Designing an antibody Fv against proteinase inhibitor I78

The target was proteinase inhibitor I78 from leotiomyceta, possibly a single domain of it: MGDKPEWINKLMGKTISDTTNETCFAKKDLPPSHRILKPGYAQTEDYKPERLNVYVNDDGTVHDVNFG

The starting Fv, with VH and VL each numbered sequentially: VH: EVQLVESGGGLVQPGGSLRLSCATSGFTFSGYWMSWVRQAPGKGLVWIGEVVPDGSVTNYTPSLKDQFTISRDNAKNTLYLQMNSLRAEDTAVYYCTRPRNPAMRNPEEKGEYWGQGTLVTVSS VL: DIQMTQSPSSLSASVGDRVTITCRASQDIVILLNWYQQKPGKAPKLLIYYAKELDSGVPSRFSGSGSGTDFTFTISSLQPEDIATYYCQQTLSYPYTFGQGTKLEIK

This is the structural model for those sequences.
């Protein structure tokens, strides 16, 4: 099970991009098991304990994460 | 249509044990985190803990983890709270909750739901 | 544990008044804060999540603001049915603690 506070600290308010800086976080640095979820997006209802869910706004900024 | 119905509350003596149930319907129970929250009479809300959808992990308020065990039976769509070594300060209404799920699309699947609560009274 | 402190503990206001309740977190919770309403004899109801987002069906007179450690909940024009106790809750890290509550009465 991952660490929500750690990933909130790394991702909140940033966009997922090619590089990591003050405004972006590199996609390659996300855990191997992840998904990026836009508002209203729901592909599966399964639970995967090591998968990082990254919830983004319409403008692509991260506003929440959890694992599952 | 989403329903959470707690049961199993009642009067119990100090040192006793009690198992609460939360019967659920109207949603795919096995896809949701579930939680317990309590409220002593005239007091505020206290988060007890939660359980992941497959039941494999539980997280607790640290002061309660030795006394309470959260579990679920996905075949019966039921959440449980086992309470042991009960004391007077454990007297409370116990609520079952389905926390908000941001992965879902529609309001009914995404929204947070609470049961009506079940009263546990710990008294001689 | 992250402690959540609400202010005031209770207040009385007249119908039509603007009501403001504050919640302070003991550490930075970004925007991971819920507001709940609990009417007498009822279970709590989620009103606001992510500090400012209204839950489905919640009247627009309710609003929230803030980030970091200081958060504000506002009722723009108090209605008789708003008699309740209001709670904040942080959802950054376990345990997901609530504030102590603010009891709102109509005078």
């Amino acid at each position: 099970m991952g660490d929500k506070p750690e990933w909130i600290n790394k991702l909140m308010g940033k966009t997922i991009s090619d590089t990591t800086n003050e405004t972006c976080f590199a996609k390659k640095d996300l855990p191997p098991s992840h998904r990026i979820l836009k508002p209203g997006y729901a592909q599966t209802e399964d639970y995967k304990p090591e998968r990082l869910n990254v919830y983004v706004n319409d403008d692509g900024t991260v506003h929440d994460v959890n694992f599952g | 249509e989403v329903q959470l119905v707690e049961s199993g509350g009642g009067l119990v003596q100090p040192g006793g044990s009690l198992r609460l149930s939360c019967a659920t319907s109207g949603f795919t129970f096995s896809g949701y985190w579930m939680s317990w929250v309590r409220q002593a009479p005239g007091k505020g809300l206290v988060w007890i803990g939660e359980v992941v959808p497959d039941g494999s992990v539980t997280n607790y308020t640290p002061s309660l983890k030795d006394q309470f065990t959260i579990s679920r039976d996905n075949a019966k769509n039921t959440l449980y709270l086992q309470m042991n070594s009960l004391r007077a300060e454990d007297t409370a209404v116990y609520y079952c909750t389905r926390p908000r799920n941001p992965a879902m699309r529609n309001p009914e699947e995404k929204g947070e739901y609470w049961g009506q609560g079940t009263l546990v009274t710990v008294s001689s | 544990d992250i402690q959540m402190t609400q202010s005031p503990s209770s207040l009385s206001a007249s119908v039509g008044d603007r009501v403001t309740i504050t919640c302070r977190a003991s550490q930075d919770i970004v925007i991971l804060l819920n507001w709940y309403q609990q009417k007498p004899g009822k279970a709590p109801k989620l009103l606001i999540y992510y500090a400012k987002e209204l839950d489905s069906g919640v009247p627009s007179r309710f609003s929230g603001s803030g980030s970091g450690t200081d958060f504000t909940f506002t009722i723009s024009s108090l209605q008789p049915e708003d008699i309740a106790t209001y709670y904040c809750q942080q959802t950054l890290s376990y345990p997901y603690t609530f504030g102590q509550g603010t009891k709102l009465e109509i005078k």

Every structure and outcome here was computed, and none rests on a binding measurement.

Step 1 combined VH Pro53→Thr, VL Thr91→Asp and VL Ser93→Asn. Pro53 lay against target Tyr47, Thr91 made a backbone hydrogen bond to target Lys4, and Ser93 grazed target Pro5. The variant scored far below the starting design, which remained the working design. No reliable complex emerged. Losing the rigid proline may have loosened CDR-H2, but the swaps could not be judged separately.

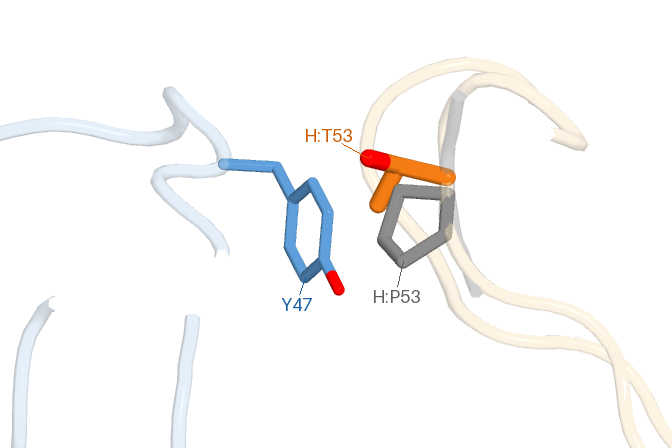
VH Pro53→Thr near target Tyr47, overlaid on the earlier pose, with the old side chain gray, the new one orange and target residues blue. Dashes in these pictures mark polar contacts in a single prediction; a bond that most other predictions lack is treated as absent in the text.

Step 2 tried VL Leu92→Phe in CDR-L3, where leucine rested on Pro5 and Ile8 of a target helix. The swap was computed to be about neutral, and leucine stayed. Phenylalanine met the same residues, suggesting that this nonpolar patch accepted either side chain without rewarding extra size.

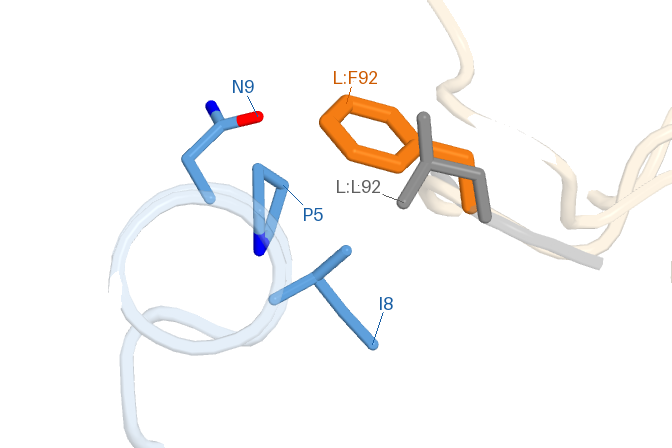
VL Leu92→Phe beside target Pro5, Ile8 and Asn9.

Step 3 brought together VH Arg105→Tyr, VL Leu32→Tyr and VL Tyr50→Thr. Arg105 hydrogen-bonded to the backbone of target Gly40 and touched Ala42. Leu32 contacted target Ile8 and Met12, while Tyr50 lay against target His63 and Asp64, hydrogen-bonding to the latter. The set was expected to reduce affinity greatly and was dropped. Its placement on the target was uncertain, perhaps because several separate contact patches were disturbed at once.

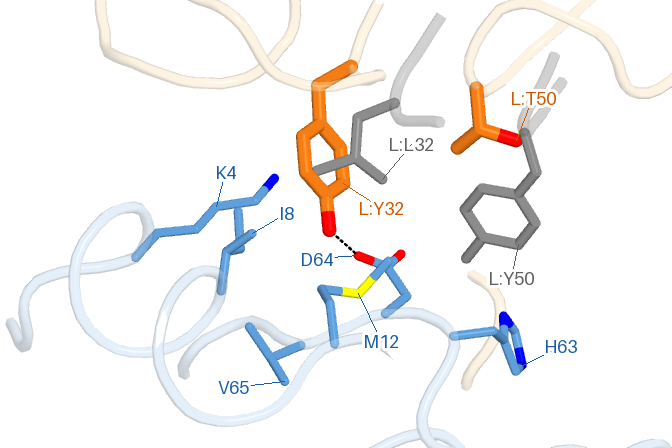
VL Leu32→Tyr and Tyr50→Thr with target Ile8, Met12, His63 and Asp64.

In step 4 the swaps were VH Pro102→Met, VL Ile31→Val and VL Tyr50→Arg. Pro102 sat against target Tyr55, Ile31 brushed target Met12 and His63, and Tyr50 engaged target His63 and Asp64. This combination was computed to be unfavorable. Met102 kept Tyr55 and reached Asp64, while Val31 only skimmed Met12. Arg50 touched and hydrogen-bonded to His63 but formed no salt bridge with Asp64, despite their opposite charges. Losing the tyrosine's bond may have mattered, though it was not isolated here.

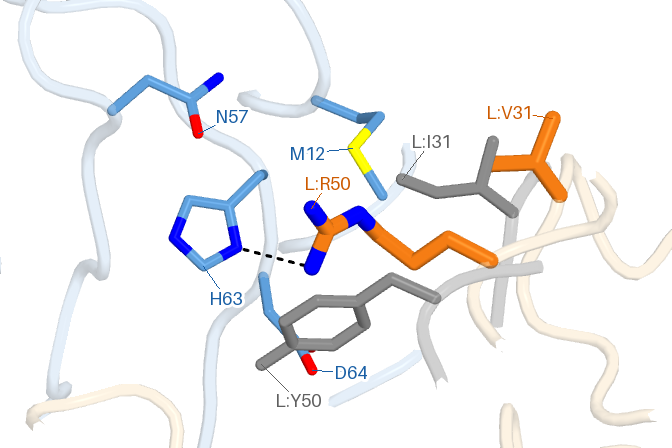
VL Tyr50→Arg and Ile31→Val near target Met12, Asn57, His63 and Asp64.

Step 5 made VL Tyr50→Phe alone, removing the CDR-L2 hydroxyl that bonded to target Asp64. It scored below the working design. The ring still contacted target His63 and Asp64, but the hydrogen bond was gone. Elsewhere, VH Pro102 gained contact with Asp64 and VL Leu92 lost target Ile8. A carboxylate at an interface benefits from a hydrogen-bond donor, so the missing hydroxyl was the likely cost.

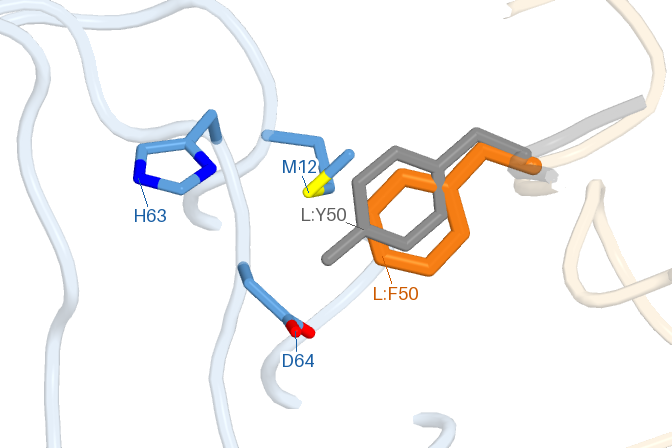
VL Tyr50→Phe with target Met12, His63 and Asp64, the old binder overlaid on the new pose.

Step 6 joined VH Trp33→Tyr, VL Thr91→Asn and VL Leu92→Gly. Trp33 touched target Met1 and Tyr47, Thr91 bonded through backbone to target Lys4, and Leu92 covered target Pro5 and Ile8. Together they were expected to reduce affinity. Tyr33 now hydrogen-bonded to the backbone of target Phe67, while Asn91 and Gly92 made only glancing contact with the helix. VL Tyr50 also lost target His63. New contacts appeared, including a salt bridge from VH Arg100 to target Asp64, but apparently did not repay the lost packing.

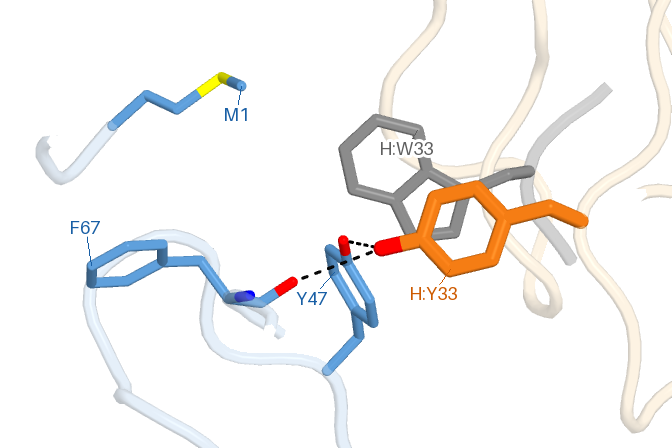
VH Trp33→Tyr among target Met1, Tyr47 and Phe67.

Step 7 tested VL Tyr50→Ala, taking away both the ring against target His63 and the hydroxyl bonded to Asp64. The computed effect was unfavorable. Alanine made no lasting contact with the target, presumably being too short to reach this strand.

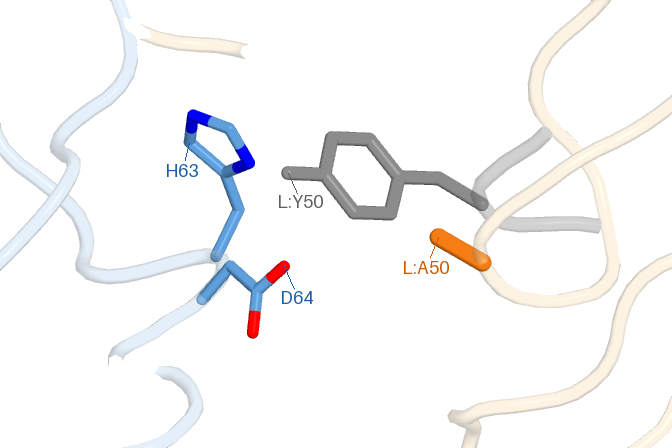
VL Tyr50→Ala opposite target His63 and Asp64.

Step 8 combined VH Trp33→Tyr, VH Pro53→Arg and VL Ser93→Arg. Trp33 and Pro53 both contacted target Tyr47, with Trp33 also reaching Met1, and Ser93 lightly touched target Pro5. The result scored far below the working design, and no dependable pose was found. Tyr33 had still allowed a pose in step 6, so suspicion fell on the long, charged arginines, though neither was tested alone.

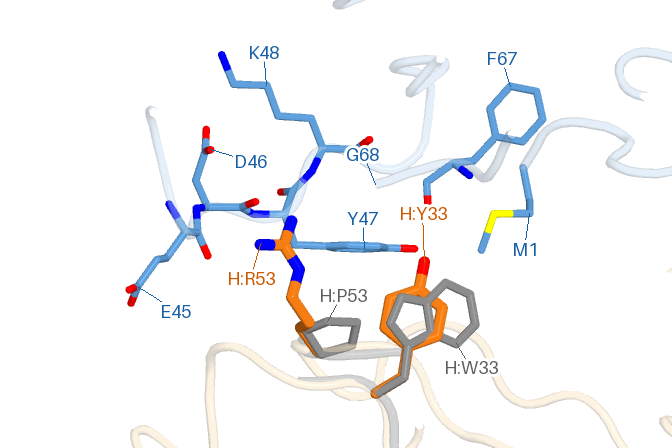
VH Pro53→Arg and Trp33→Tyr around target Met1, Tyr47 and Lys48, overlaid on the earlier pose.

Step 9 made VH Arg105→Tyr, VL Val30→Met and VL Tyr50→Thr. The old residues contacted target Gly40 and Ala42, Met12, and His63 and Asp64, respectively. This set was computed to be strongly unfavorable, and the complex could not be modelled with confidence. It shared Tyr105 and Thr50 with step 3, which pointed to one or both of those swaps and said little about Met30.

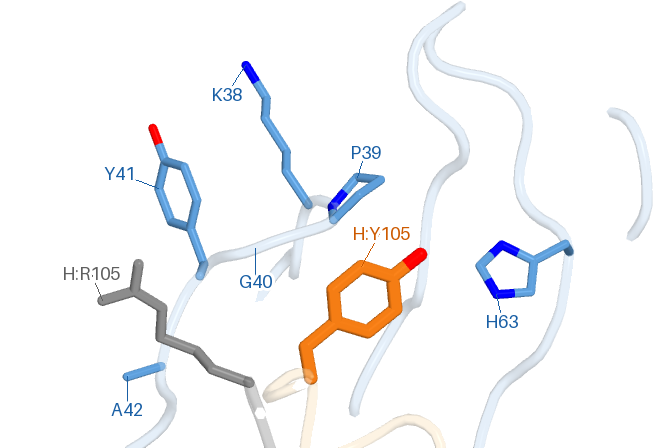
VH Arg105→Tyr near target Lys38, Gly40, Tyr41 and Ala42.

Step 10 was VH Val52→Ile, adding one carbon to a CDR-H2 side chain that lay against target Tyr47. It was expected to reduce affinity sharply. There was no trustworthy pose to explain why, although a tight fit around Tyr47 might have left no room for even this conservative swap.

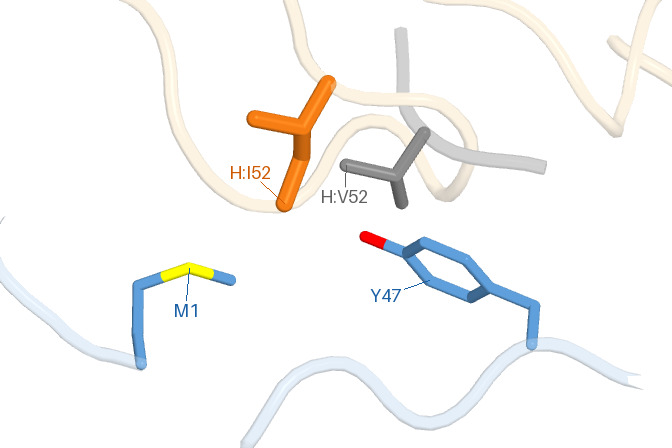
VH Val52→Ile beside target Met1 and Tyr47.

Step 11 lengthened another neighbor of target Tyr47 with VH Asp54→Glu. The variant scored below the working design, which was still the starting Fv. Glutamate kept the charge and the Tyr47 contact, so the contacts did not explain the loss. Its greater flexibility may have been a cost.

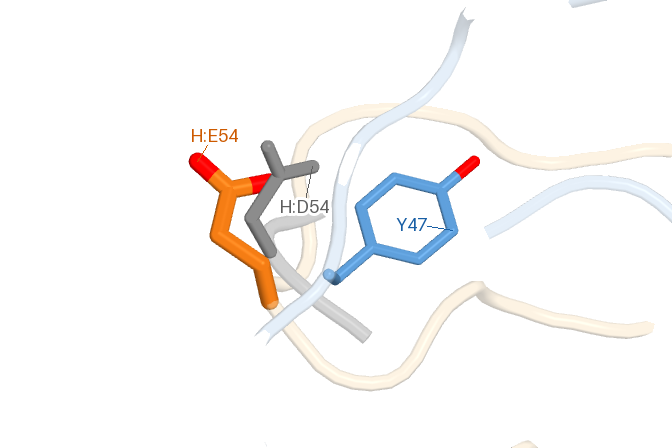
VH Asp54→Glu against target Tyr47.

Step 12 tried VH Arg105→Met in CDR-H3, where arginine bonded to the backbone of target Gly40 and touched Ala42. This swap was expected to enhance affinity, and the variant became the working design. Methionine gave up the hydrogen bond and settled along target Gly40, Tyr41 and Ala42. Closer packing may have helped, as may removing a bulky positive group that is costly to strip of water.

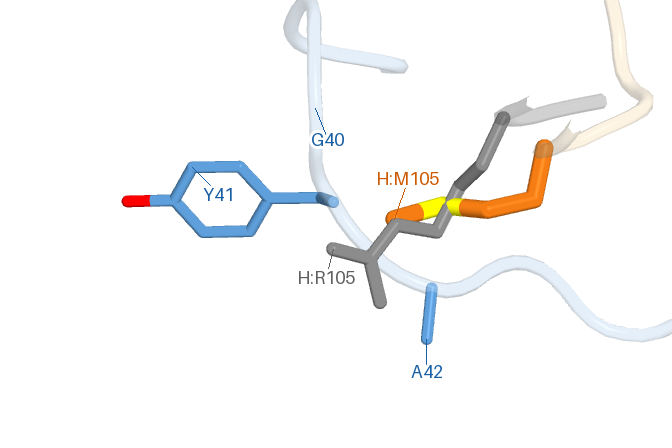
VH Arg105→Met along target Gly40, Tyr41 and Ala42.

Step 13 changed that position again with VH Met105→Asp, replacing the side chain that lay along target Gly40, Tyr41 and Ala42. It scored about level with the working design, so methionine was kept. Aspartate contacted only Gly40 and hydrogen-bonded to its backbone. Since such different residues fared alike, the earlier gain probably owed more to removing arginine than to a need for nonpolar packing.

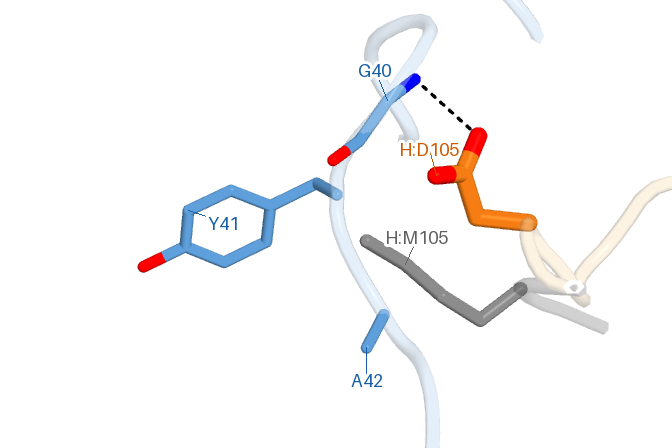
VH Met105→Asp beside target Gly40, Tyr41 and Ala42.

Step 14 combined VH Thr28→His, VH Val57→Thr and VL Val30→Trp. Neither VH residue had a steady target contact, while Val30 in CDR-L1 touched target Met12. The set was computed to be favorable, and all three swaps entered the working design. His28 and Thr57 still had no steady contact, whereas Trp30 spread across Ile8, Asn9 and Met12 of the target. Broader coverage by the indole ring was a plausible source of the gain, but no variant isolated it.

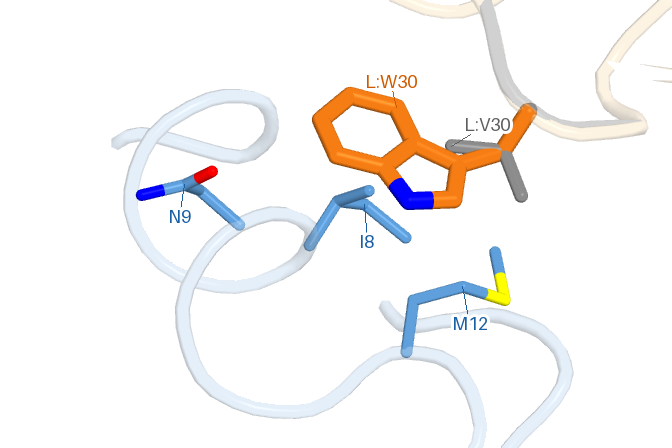
VL Val30→Trp with target Ile8, Asn9 and Met12.

Step 15 made VH Gly31→Arg, VH Lys110→Glu and VL Asp55→Gln, all at positions without a persistent target contact. Affinity was expected to stay about the same, and the swaps were not kept. Arg31 reached target Glu45 and hydrogen-bonded to its backbone, while the other two remained out of contact. A bond at the exposed rim competes with water and may have added little.

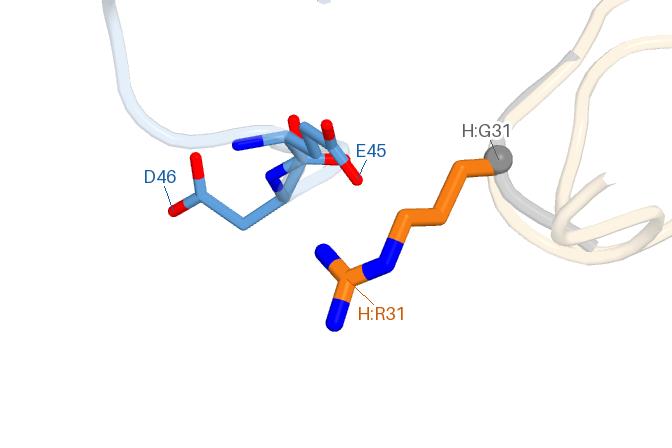
VH Gly31→Arg near target Glu45 and Asp46.

Step 16 applied VL Tyr50→Phe to the updated working design, in which tyrosine still touched target His63 and bonded to Asp64. The variant scored far below it. Phenylalanine again kept the ring contacts and lost the hydrogen bond. Seeing a loss in two backgrounds strengthened the case for the hydroxyl, although the contacts did not explain why this loss was larger.

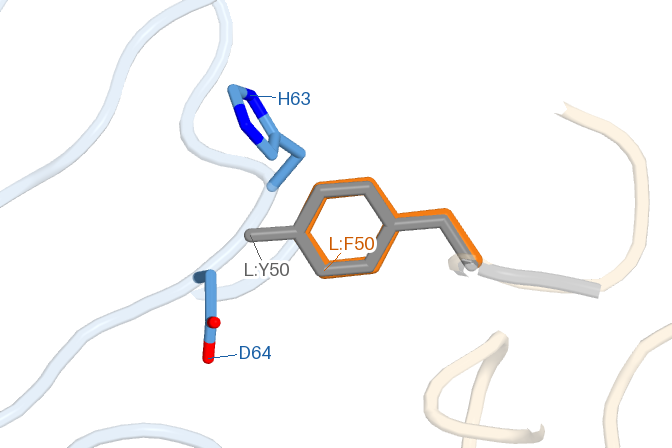
VL Tyr50→Phe beside target His63 and Asp64.

Step 17 introduced VH Pro53→Trp, VH Pro102→Arg and VL Thr91→Trp. The prolines lay against target Tyr47 and Tyr55, respectively, and Thr91 had its backbone bond to target Lys4. The computed effect was strongly unfavorable, with no convincing complex. Large side chains may have crowded these sites, and losing both prolines may have altered the loops, but the causes could not be separated.

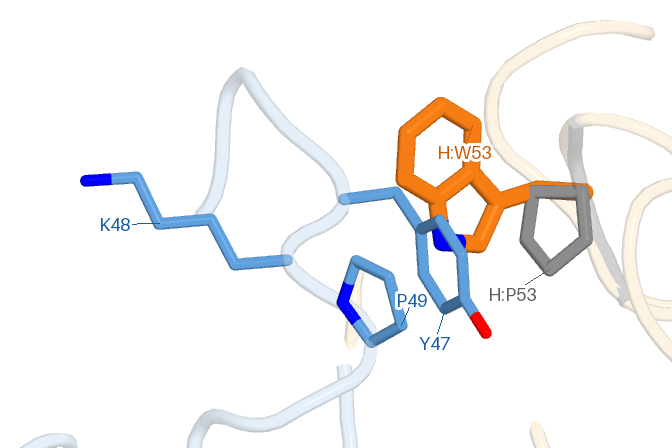
VH Pro53→Trp near target Tyr47, Lys48 and Pro49, overlaid on the earlier pose.

The best design overall came from step 14, carrying VH Thr28→His, Val57→Thr and Arg105→Met with VL Val30→Trp. It scored far above the start, and its predicted interface was moderately confident.

Its sequence was: VH: EVQLVESGGGLVQPGGSLRLSCATSGFHFSGYWMSWVRQAPGKGLVWIGEVVPDGSTTNYTPSLKDQFTISRDNAKNTLYLQMNSLRAEDTAVYYCTRPRNPAMMNPEEKGEYWGQGTLVTVSS VL: DIQMTQSPSSLSASVGDRVTITCRASQDIWILLNWYQQKPGKAPKLLIYYAKELDSGVPSRFSGSGSGTDFTFTISSLQPEDIATYYCQQTLSYPYTFGQGTKLEIK

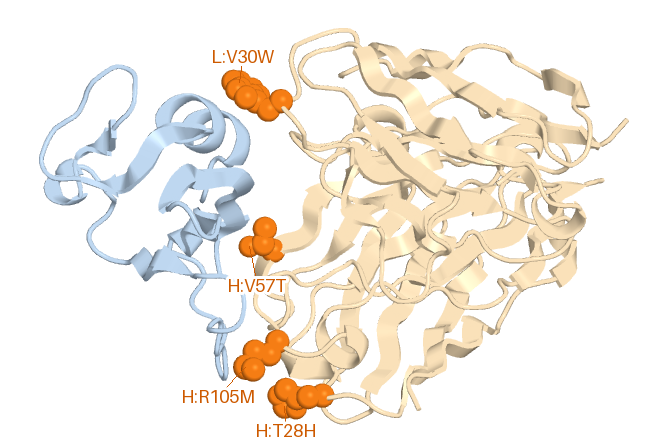
The final complex, with the target pale blue, the binder pale orange and side chains that differ from the start as orange spheres.

The predictions favored tyrosine at VL position 50, with its ring against target His63 and its hydroxyl bonded to Asp64. On the target helix bearing Pro5, Ile8 and Met12, they favored nonpolar cover from VL Leu32, leucine or phenylalanine at VL 92, and probably VL Trp30, alongside the backbone bond from VL Thr91 to target Lys4. Around target Tyr47 they preferred the compact VH Val52, Pro53 and Asp54, while VH Pro102 and Ala103 met target Tyr55. Near target Gly40, methionine or aspartate suited VH 105 better than arginine.

The predictions argued against removing the VL Tyr50 hydroxyl or lengthening VH 52 or 54, even conservatively. Replacing either VH proline also looked risky, though that was tried only alongside other swaps.